The target is the NosL protein from Desmospora activa.

Target sequence: MKALIQQHQTMRISELSKRLQVSEMTVHRDLKPLIEEGLVSRTYGGVEWKTPVENQSRGCPLCERTGDQRLLYRLMLNDQQVETACCPHCGLIRHRQKRGQVVQVLCQDFFTNTTISAEHAWFVFDPQVEIGCCHPQVVSFASKETAERFIVGFGGSLHSHASASDQLHGNARACHSSQKGVDPS

Starting minibinder sequence: ERFLEIINVKLKNEKEYRRFEELRREFDRKAEELVQKKLSDLTIFVFGVYNYLKRGVEVPEELLQFLRIRKENLKKLAELAEEFKEELEREFGQ

Modelled complex:
Amino acid sequence: MKALIQQHQTMRISELSKRLQVSEMTVHRDLKPLIEEGLVSRTYGGVEWKTPVENQSRGCPLCERTGDQRLLYRLMLNDQQVETACCPHCGLIRHRQKRGQVVQVLCQDFFTNTTISAEHAWFVFDPQVEIGCCHPQVVSFASKETAERFIVGFGGSLHSHASASDQLHGNARACHSSQKGVDPS
Amino acid sequence: ERFLEIINVKLKNEKEYRRFEELRREFDRKAEELVQKKLSDLTIFVFGVYNYLKRGVEVPEELLQFLRIRKENLKKLAELAEEFKEELEREFGQ
């Protein structure tokens, strides 16, 4: 179970049950110690592999900070390496830098803290919150509707993944002198 | 800080900053009784809920679940936020 989740990074409970030839009840029971150890976390209908502590302790590939769990942006690369950005701001910039090497990108729905495909996520720029360390602050959501409702209370501008990437490309030009590790502005 | 910008309050000196911190701690302590979740930026999220209510718009269910707020406490939370805003205006108003 552990090795299978580590290899695939995210798996559904039904897929684990099928591959291991055990009931879903057995899968849920056997996941419990892995979750308690912090090796695995729950998603909707499945689980995900937690990034090794070594990678988390080195921080974001752009700013070197450790991000809030509900803001993380993960890049799975074609050499089986995983990079964890502190937030979607740094994650989207890093994704563009690594474009040809990226196999999959994952981020979090801010409200539910569920793992979602970042390429299908919706991003809110510069909301009236103080949750990330990077500027503009970027928060991600699983659906456009949830992001729109968030904006009613907290402000900000709505972007698809492509629009979000393009928005930060313009900002990155303005901030080239602080490219490595930090541009929170 | 970003919260002060959101509510348009300017602090003039260190005495006002210390007073603001005292008032914010008291507000956060009261708000924690209504919100079943520990957050470092609780003040901002409570004012987010307040913004929905002030606009006469339903608070998103996802936000209520995130903060673990019961709907019966929304009026109390809004009153607490309004009182805090009025107190800040009284203490630090222009």

Every structure here is a computer model, and every statement about binding is a prediction drawn from such models, not a measurement.

## Asn51 and Glu62

The first mutant combined Asn51→Ser and Glu62→Arg in the binder, and predicted binding was far weaker, with no reliable pose. Asn51, in helix 3, had hydrogen-bonded to the backbone of target Gly153. Glu62, in helix 4, had rested against target Phe111 and formed a salt bridge with target Arg149. Serine may have been too short for the hydrogen bond, and arginine probably brought repulsion in place of attraction. The starting design remained the running best.

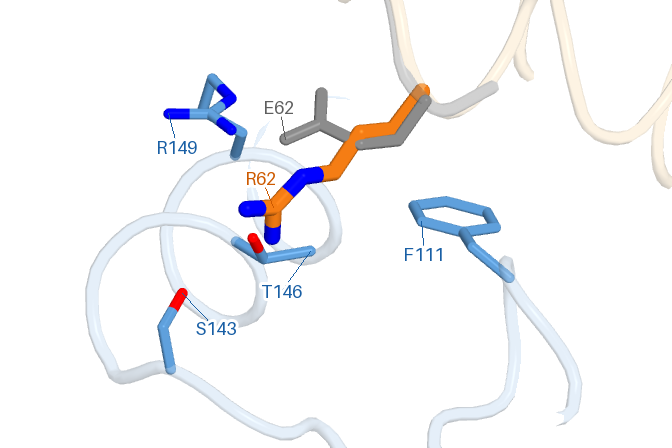
Glu62→Arg is overlaid on the earlier pose near target Phe111 and Arg149, with the old side chain gray, the new one orange and target residues blue. Throughout, dashed lines are the polar contacts of just the one model drawn; the discussion ignores those that don't recur across predictions.

## Arg2, Leu39, Ile44 and Phe66

With Arg2→Lys, Leu39→Pro, Ile44→Leu and Phe66→Trp, the modelled interaction got stronger. In helix 1, Arg2 had made a salt bridge with target Asp126 and hydrogen bonds to the backbone of Pro127 and Val129. Lysine instead lay along the target's Gln128, Val129 and Glu130.

Leu44, in helix 3, kept the contact with target Val129 and added Glu130, while Trp66, in helix 4, met target Arg70 and Phe110 as phenylalanine had. Loop position 39 made no lasting contact either way. Elsewhere, binder Ser40 gained a hydrogen bond to the backbone of target Glu130, and binder Tyr52 reached target Phe154. A closer overall fit may have outweighed the lost salt bridge, though no single change could be credited. This mutant became the running best, with all four changes carried forward.

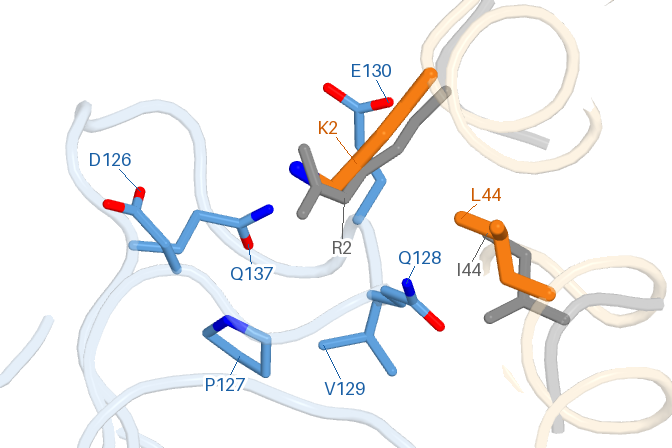
Arg2→Lys and Ile44→Leu are shown with target Asp126 through Glu130.

## Leu44 and Glu62

Leu44→Phe with Glu62→Lys made predicted binding much weaker than for the running best, and the model could not place the binder with confidence. The ring may have crowded target Val129 and Glu130, where leucine had fitted. Lysine again put a positive charge where the partner of target Arg149 had been.

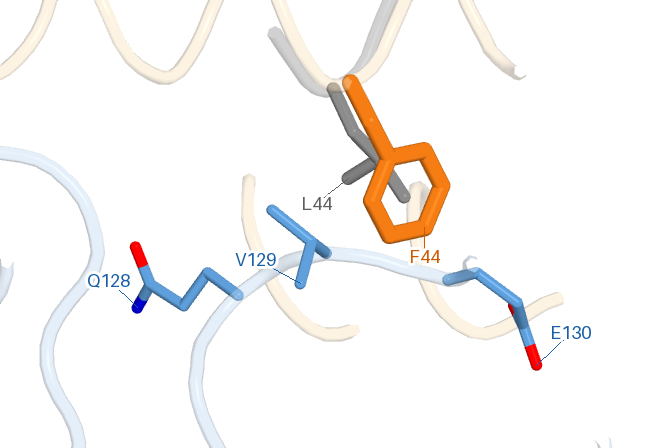
Leu44→Phe is overlaid on the earlier pose beside target Gln128, Val129 and Glu130.

## Tyr52, Arg55, Val57 and Trp66

Next came Tyr52→Phe, Arg55→Lys, Val57→Asp and Trp66→Phe, and the modelled interaction weakened sharply, leaving no dependable pose. Tyr52, in helix 3, had hydrogen-bonded to the backbone of target Arg149, Phe150 and Gly153, and phenylalanine lacks its hydroxyl. Aspartate put a charge where the binder's loop had touched hydrophobic target Val152. The other changes seemed milder, since Arg55 had only grazed that valine and Phe66 had served in the starting design.

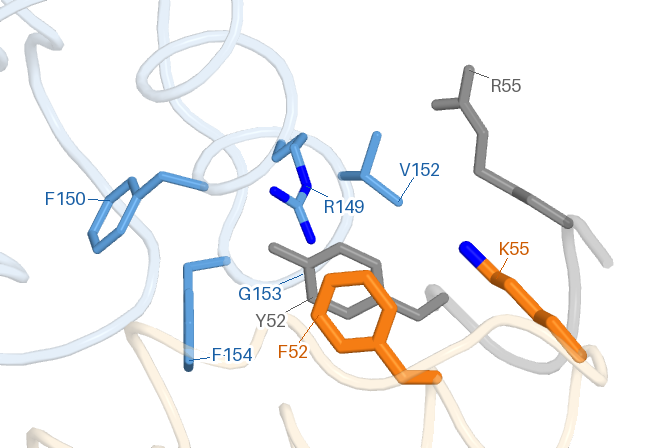
Tyr52→Phe and Arg55→Lys are shown with target Arg149, Phe150 and Val152 through Phe154.

## Leu44 and Gly48

For Leu44→Tyr and Gly48→Asp, predicted binding was far weaker, and no convincing complex emerged. Gly48, in helix 3, had just brushed target Gly153 and Phe154. Having no side chain probably let the helix approach closely, whereas aspartate added bulk and charge. Tyrosine may also have been too large beside target Val129.

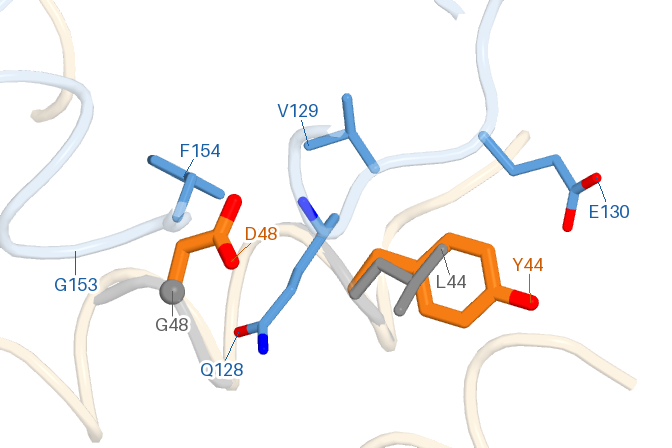
Leu44→Tyr and Gly48→Asp are overlaid on the earlier pose near target Val129, Glu130, Gly153 and Phe154.

## Tyr52 and Val57

The pair Tyr52→Leu and Val57→Ile gave a weaker modelled interaction. Leu52 still touched target Val152 and Gly153, but lost tyrosine's hydrogen bonds and its contacts with Arg149 and Phe154. Ile57 kept target Val152 and reached Arg149, while binder Lys2, Ser40 and Leu44 each lost some hold on target Val129 or Glu130. Hydrophobic contact at position 52 apparently could support the pose without fully replacing tyrosine.

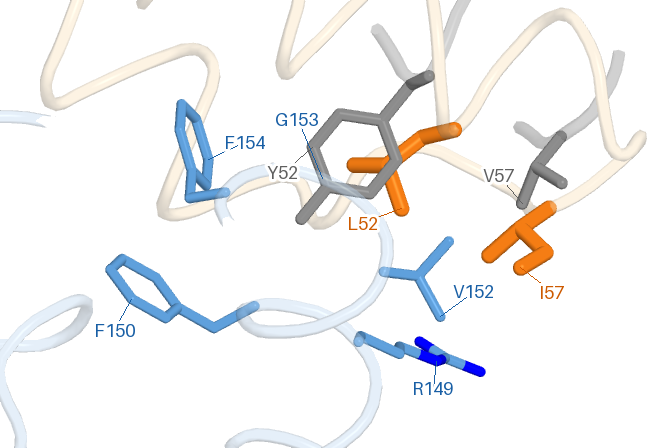
Tyr52→Leu and Val57→Ile are shown with target Arg149, Val152, Gly153 and Phe154.

## Ile6, Phe45, Gly48 and Glu62

Predicted binding became much weaker with Ile6→Lys, Phe45→Tyr, Gly48→Pro and Glu62→Lys, and the binder's position was uncertain. Ile6, in helix 1, had leaned on target Gln128. Phe45, in helix 3, had sat among target Phe110, Val129, Ile131 and Phe154, a greasy patch that might not welcome an added hydroxyl. Proline could have distorted helix 3, and lysine could not pair with target Arg149, so several explanations were plausible.

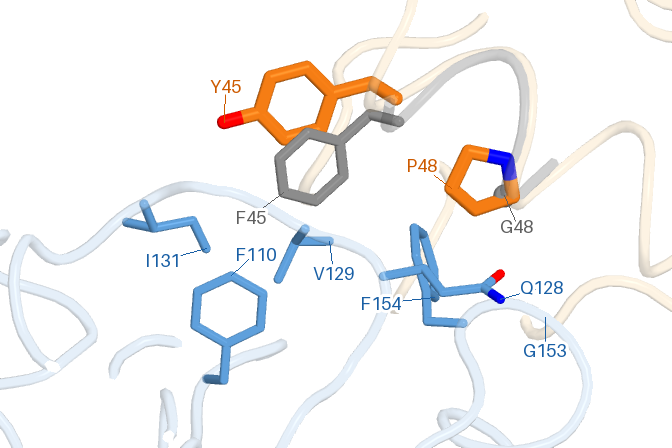
Phe45→Tyr and Gly48→Pro are overlaid on the earlier pose near target Phe110, Val129, Ile131 and Phe154.

## Asn51 and Tyr52

Changing two neighbours, Asn51→Glu and Tyr52→Phe, left the modelled interaction far weaker and without a trustworthy pose. Both original side chains had hydrogen-bonded to the backbone at the end of a target helix, around Gly153. Exposed carbonyls there typically favor donors, and neither glutamate nor phenylalanine offers one. Since Leu52 had kept a pose, the missing hydroxyl was probably not the whole story.

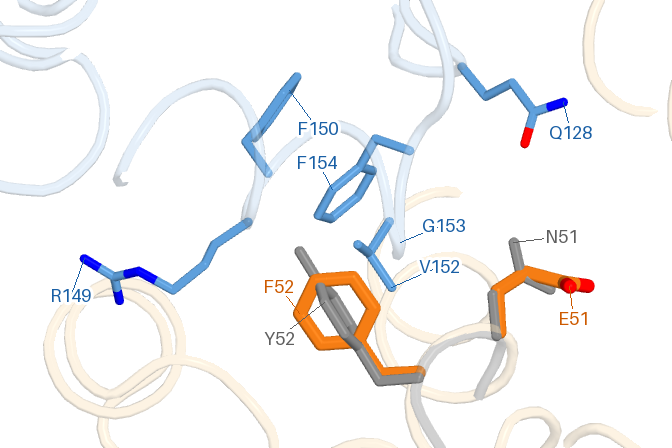
Asn51→Glu and Tyr52→Phe are overlaid on the earlier pose near target Arg149, Phe150 and Gly153.

## Ile6, Leu44, Phe45 and Arg55

The mutant carrying Ile6→Val, Leu44→Arg, Phe45→Pro and Arg55→Phe had much weaker predicted binding. It docked differently: Val6 moved from target Gln128 to Val152, Arg44 met target Gly153, and Phe55 lay against target Phe111 and Arg149. Pro45 only skimmed target Gly153 and Phe154. Putting a charge and a proline into the hydrophobic face of helix 3 may have dislodged the original arrangement.

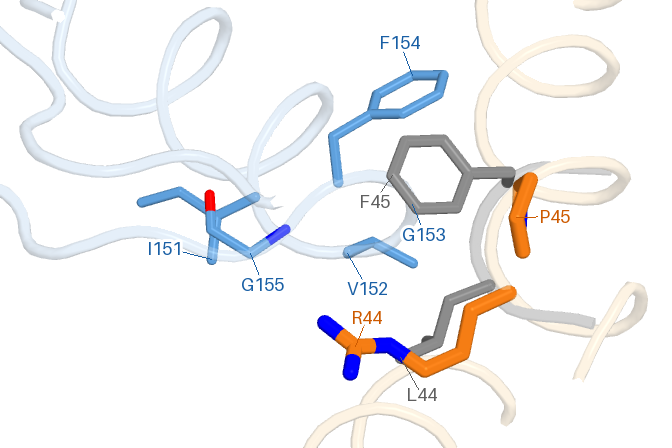
Leu44→Arg and Phe45→Pro are shown beside target Ile151 through Gly155, with the old binder overlaid on the new pose.

## Lys2, Ile6, Phe45 and Asn51

After Lys2→Ile, Ile6→Asn, Phe45→Ala and Asn51→Thr, the modelled interaction was far weaker. Binder positions 2 and 6 no longer held the target loop around Gln128. Ala45 scarcely reached target Val129 and Phe154, and Thr51 touched target Gly153 without asparagine's hydrogen bond. Contact thinned across the interface, which likely explained the decline.

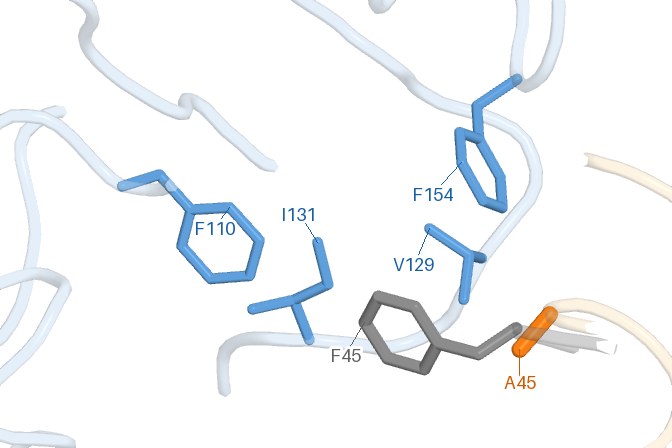
Phe45→Ala is shown with target Phe110, Val129, Ile131 and Phe154.

## Leu11 and Arg24

Leu11→Phe, in a loop, and Arg24→Met, in helix 2, weakened predicted binding. Neither position had a stable contact with the target before or after. Binder Asp41 gained a hydrogen bond to the backbone of target Glu130, but Tyr52 lost its bond to target Gly153 and Lys2 left target Gln128. Any effect was presumably indirect, and the contacts did not reveal its route.

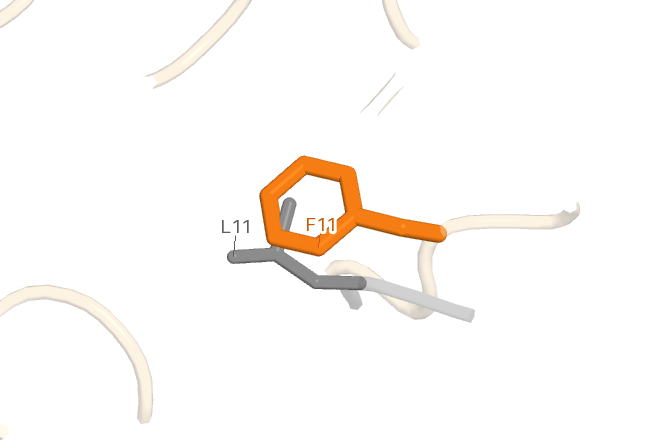
Leu11→Phe is shown with no target residue close enough to draw.

## Lys2, Tyr52, Arg55 and Trp66

Together, Lys2→Val, Tyr52→Glu, Arg55→Asn and Trp66→Thr made the modelled interaction much weaker, with no credible docking. Glutamate offered neither ring nor donor to the target's helix end. Threonine was probably too small to cover target Arg70 and Phe110, and valine too short to follow the target loop as lysine had.

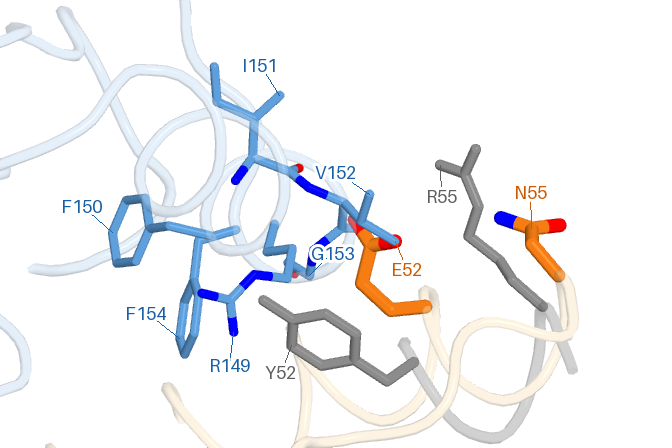
Tyr52→Glu and Arg55→Asn are overlaid on the earlier pose beside target Arg149 through Phe154.

## Ser40, Asp41, Leu44 and Gly48

Predicted binding was far weaker for Ser40→Ala, Asp41→Ser, Leu44→Phe and Gly48→Trp, and the pose was unresolved. In the binder's loop, Ser40 had bonded to the backbone of target Glu130, while Asp41 had sat near that residue's like charge. Any relief from removing the aspartate was perhaps overwhelmed by two new rings on helix 3, especially tryptophan in the narrow space facing target Gly153 and Phe154.

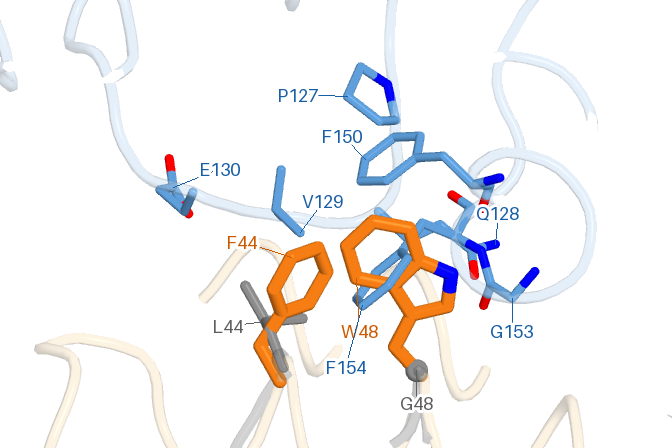
Leu44→Phe and Gly48→Trp are overlaid on the earlier pose near target Val129, Glu130, Gly153 and Phe154.

## Lys2, Ser40, Leu44 and Glu62

With Lys2→His, Ser40→Thr, Leu44→Ile and Glu62→Val, the modelled interaction became much weaker, and no placement was reliable. The first three positions had all contacted target Glu130, though isoleucine had been tolerated in the starting design. Valine removed the salt bridge to target Arg149, a plausible cause even without any charge reversal.

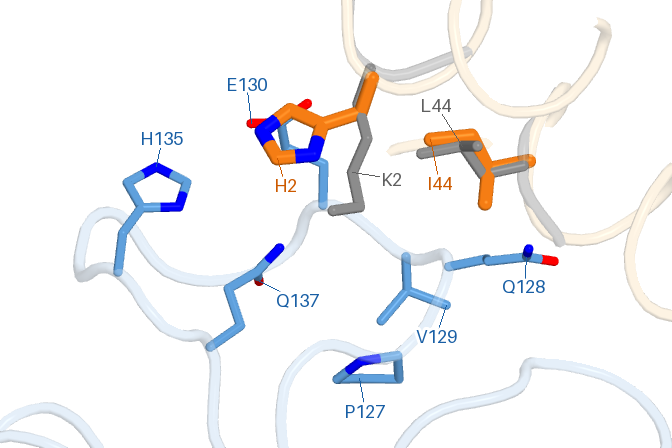
Lys2→His and Leu44→Ile are overlaid on the earlier pose near target Pro127 through Glu130.

## Phe45 and Trp66

The combination of Phe45→Pro and Trp66→Gln gave far weaker predicted binding and no well-defined complex. Both rings had touched target Phe110. Proline probably uncovered the hydrophobic patch and strained helix 3, while glutamine offered no aromatic face to target Arg70 and Phe110.

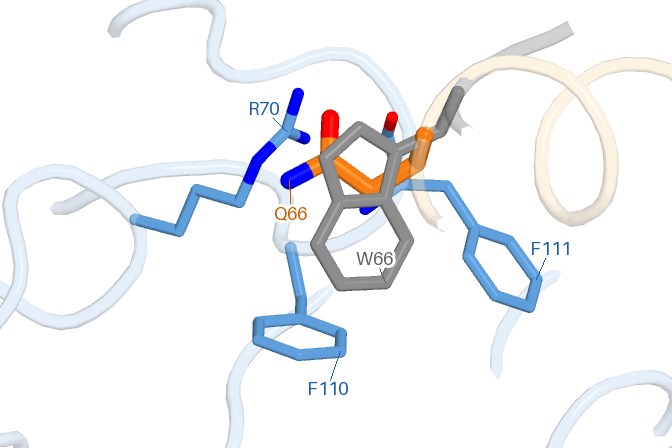
Trp66→Gln is overlaid on the earlier pose beside target Arg70, Phe110 and Phe111.

## Phe45 and Leu63

With Phe45→His and Leu63→Ile, the modelled interaction got stronger. His45 kept only target Val129 among phenylalanine's partners, and Ile63, in helix 4, touched target Phe111 and Phe154 as leucine had. Binder Trp66 now reached target Ile131, while Lys2, Ser40 and Leu44 lost their contacts with target Glu130. The smaller ring may have let tryptophan settle further into the patch, but the contacts did not clearly explain the gain, and neither change was tested alone. Both were kept in the new running best.

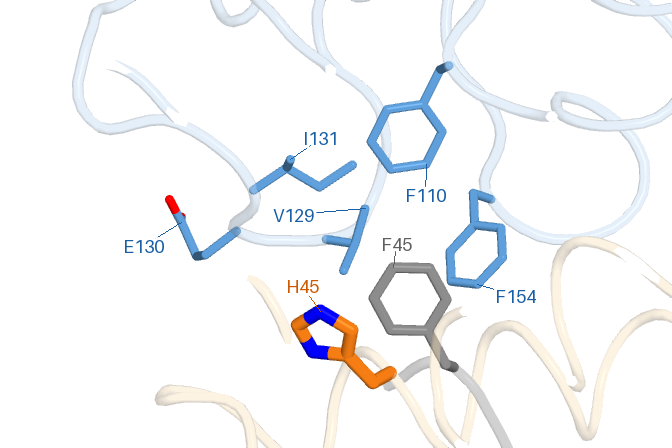
Phe45→His is shown with target Phe110, Val129, Glu130, Ile131 and Phe154.

## The design and its target

That mutant was the best overall, with a confidently modelled interface and far stronger predicted binding than the start. It carried Arg2→Lys, Leu39→Pro, Ile44→Leu, Phe45→His, Leu63→Ile and Phe66→Trp.

Final sequence: EKFLEIINVKLKNEKEYRRFEELRREFDRKAEELVQKKPSDLTLHVFGVYNYLKRGVEVPEEILQWLRIRKENLKKLAELAEEFKEELEREFGQ

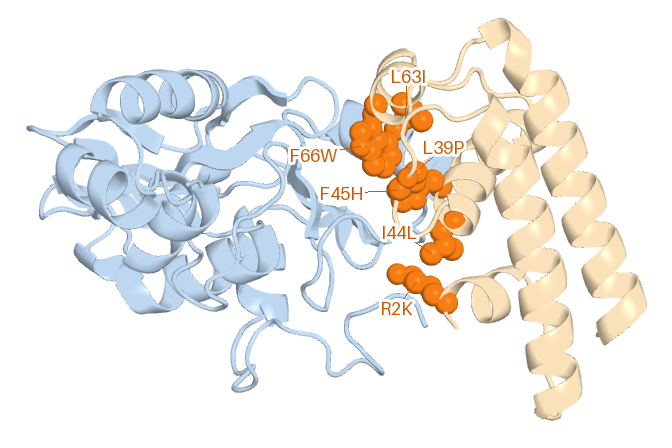
The final complex is shown with the target pale blue, the binder pale orange and side chains that differ from the start as orange spheres.

Because changes always came in groups, the preferences at single positions remained inferences. At the target's helix end, the predictions favored hydrogen-bond donors: binder Tyr52 to the backbone of Arg149 and Phe150, and Asn51 to that of Gly153. Binder Arg55 and Val57 flanked target Val152. They also favored an acid at binder position 62, opposite target Arg149, as every mutant without Glu62 lost a reliable pose.

Over the target's hydrophobic patch, the predictions favored aliphatic Ile63 against Phe111 and Phe154, and aromatic Trp66 across Arg70, Phe110, Ile131 and Phe154. Along the target loop, they favored Lys2 and Ile6 at Gln128, with Leu44 and a modest ring such as His45 at Val129.

The modelled results argued against aromatic or charged side chains at binder position 44, replacing Gly48, prolines within helix 3, small or polar substitutes for Trp66, and giving up Asn51, Tyr52 or Glu62.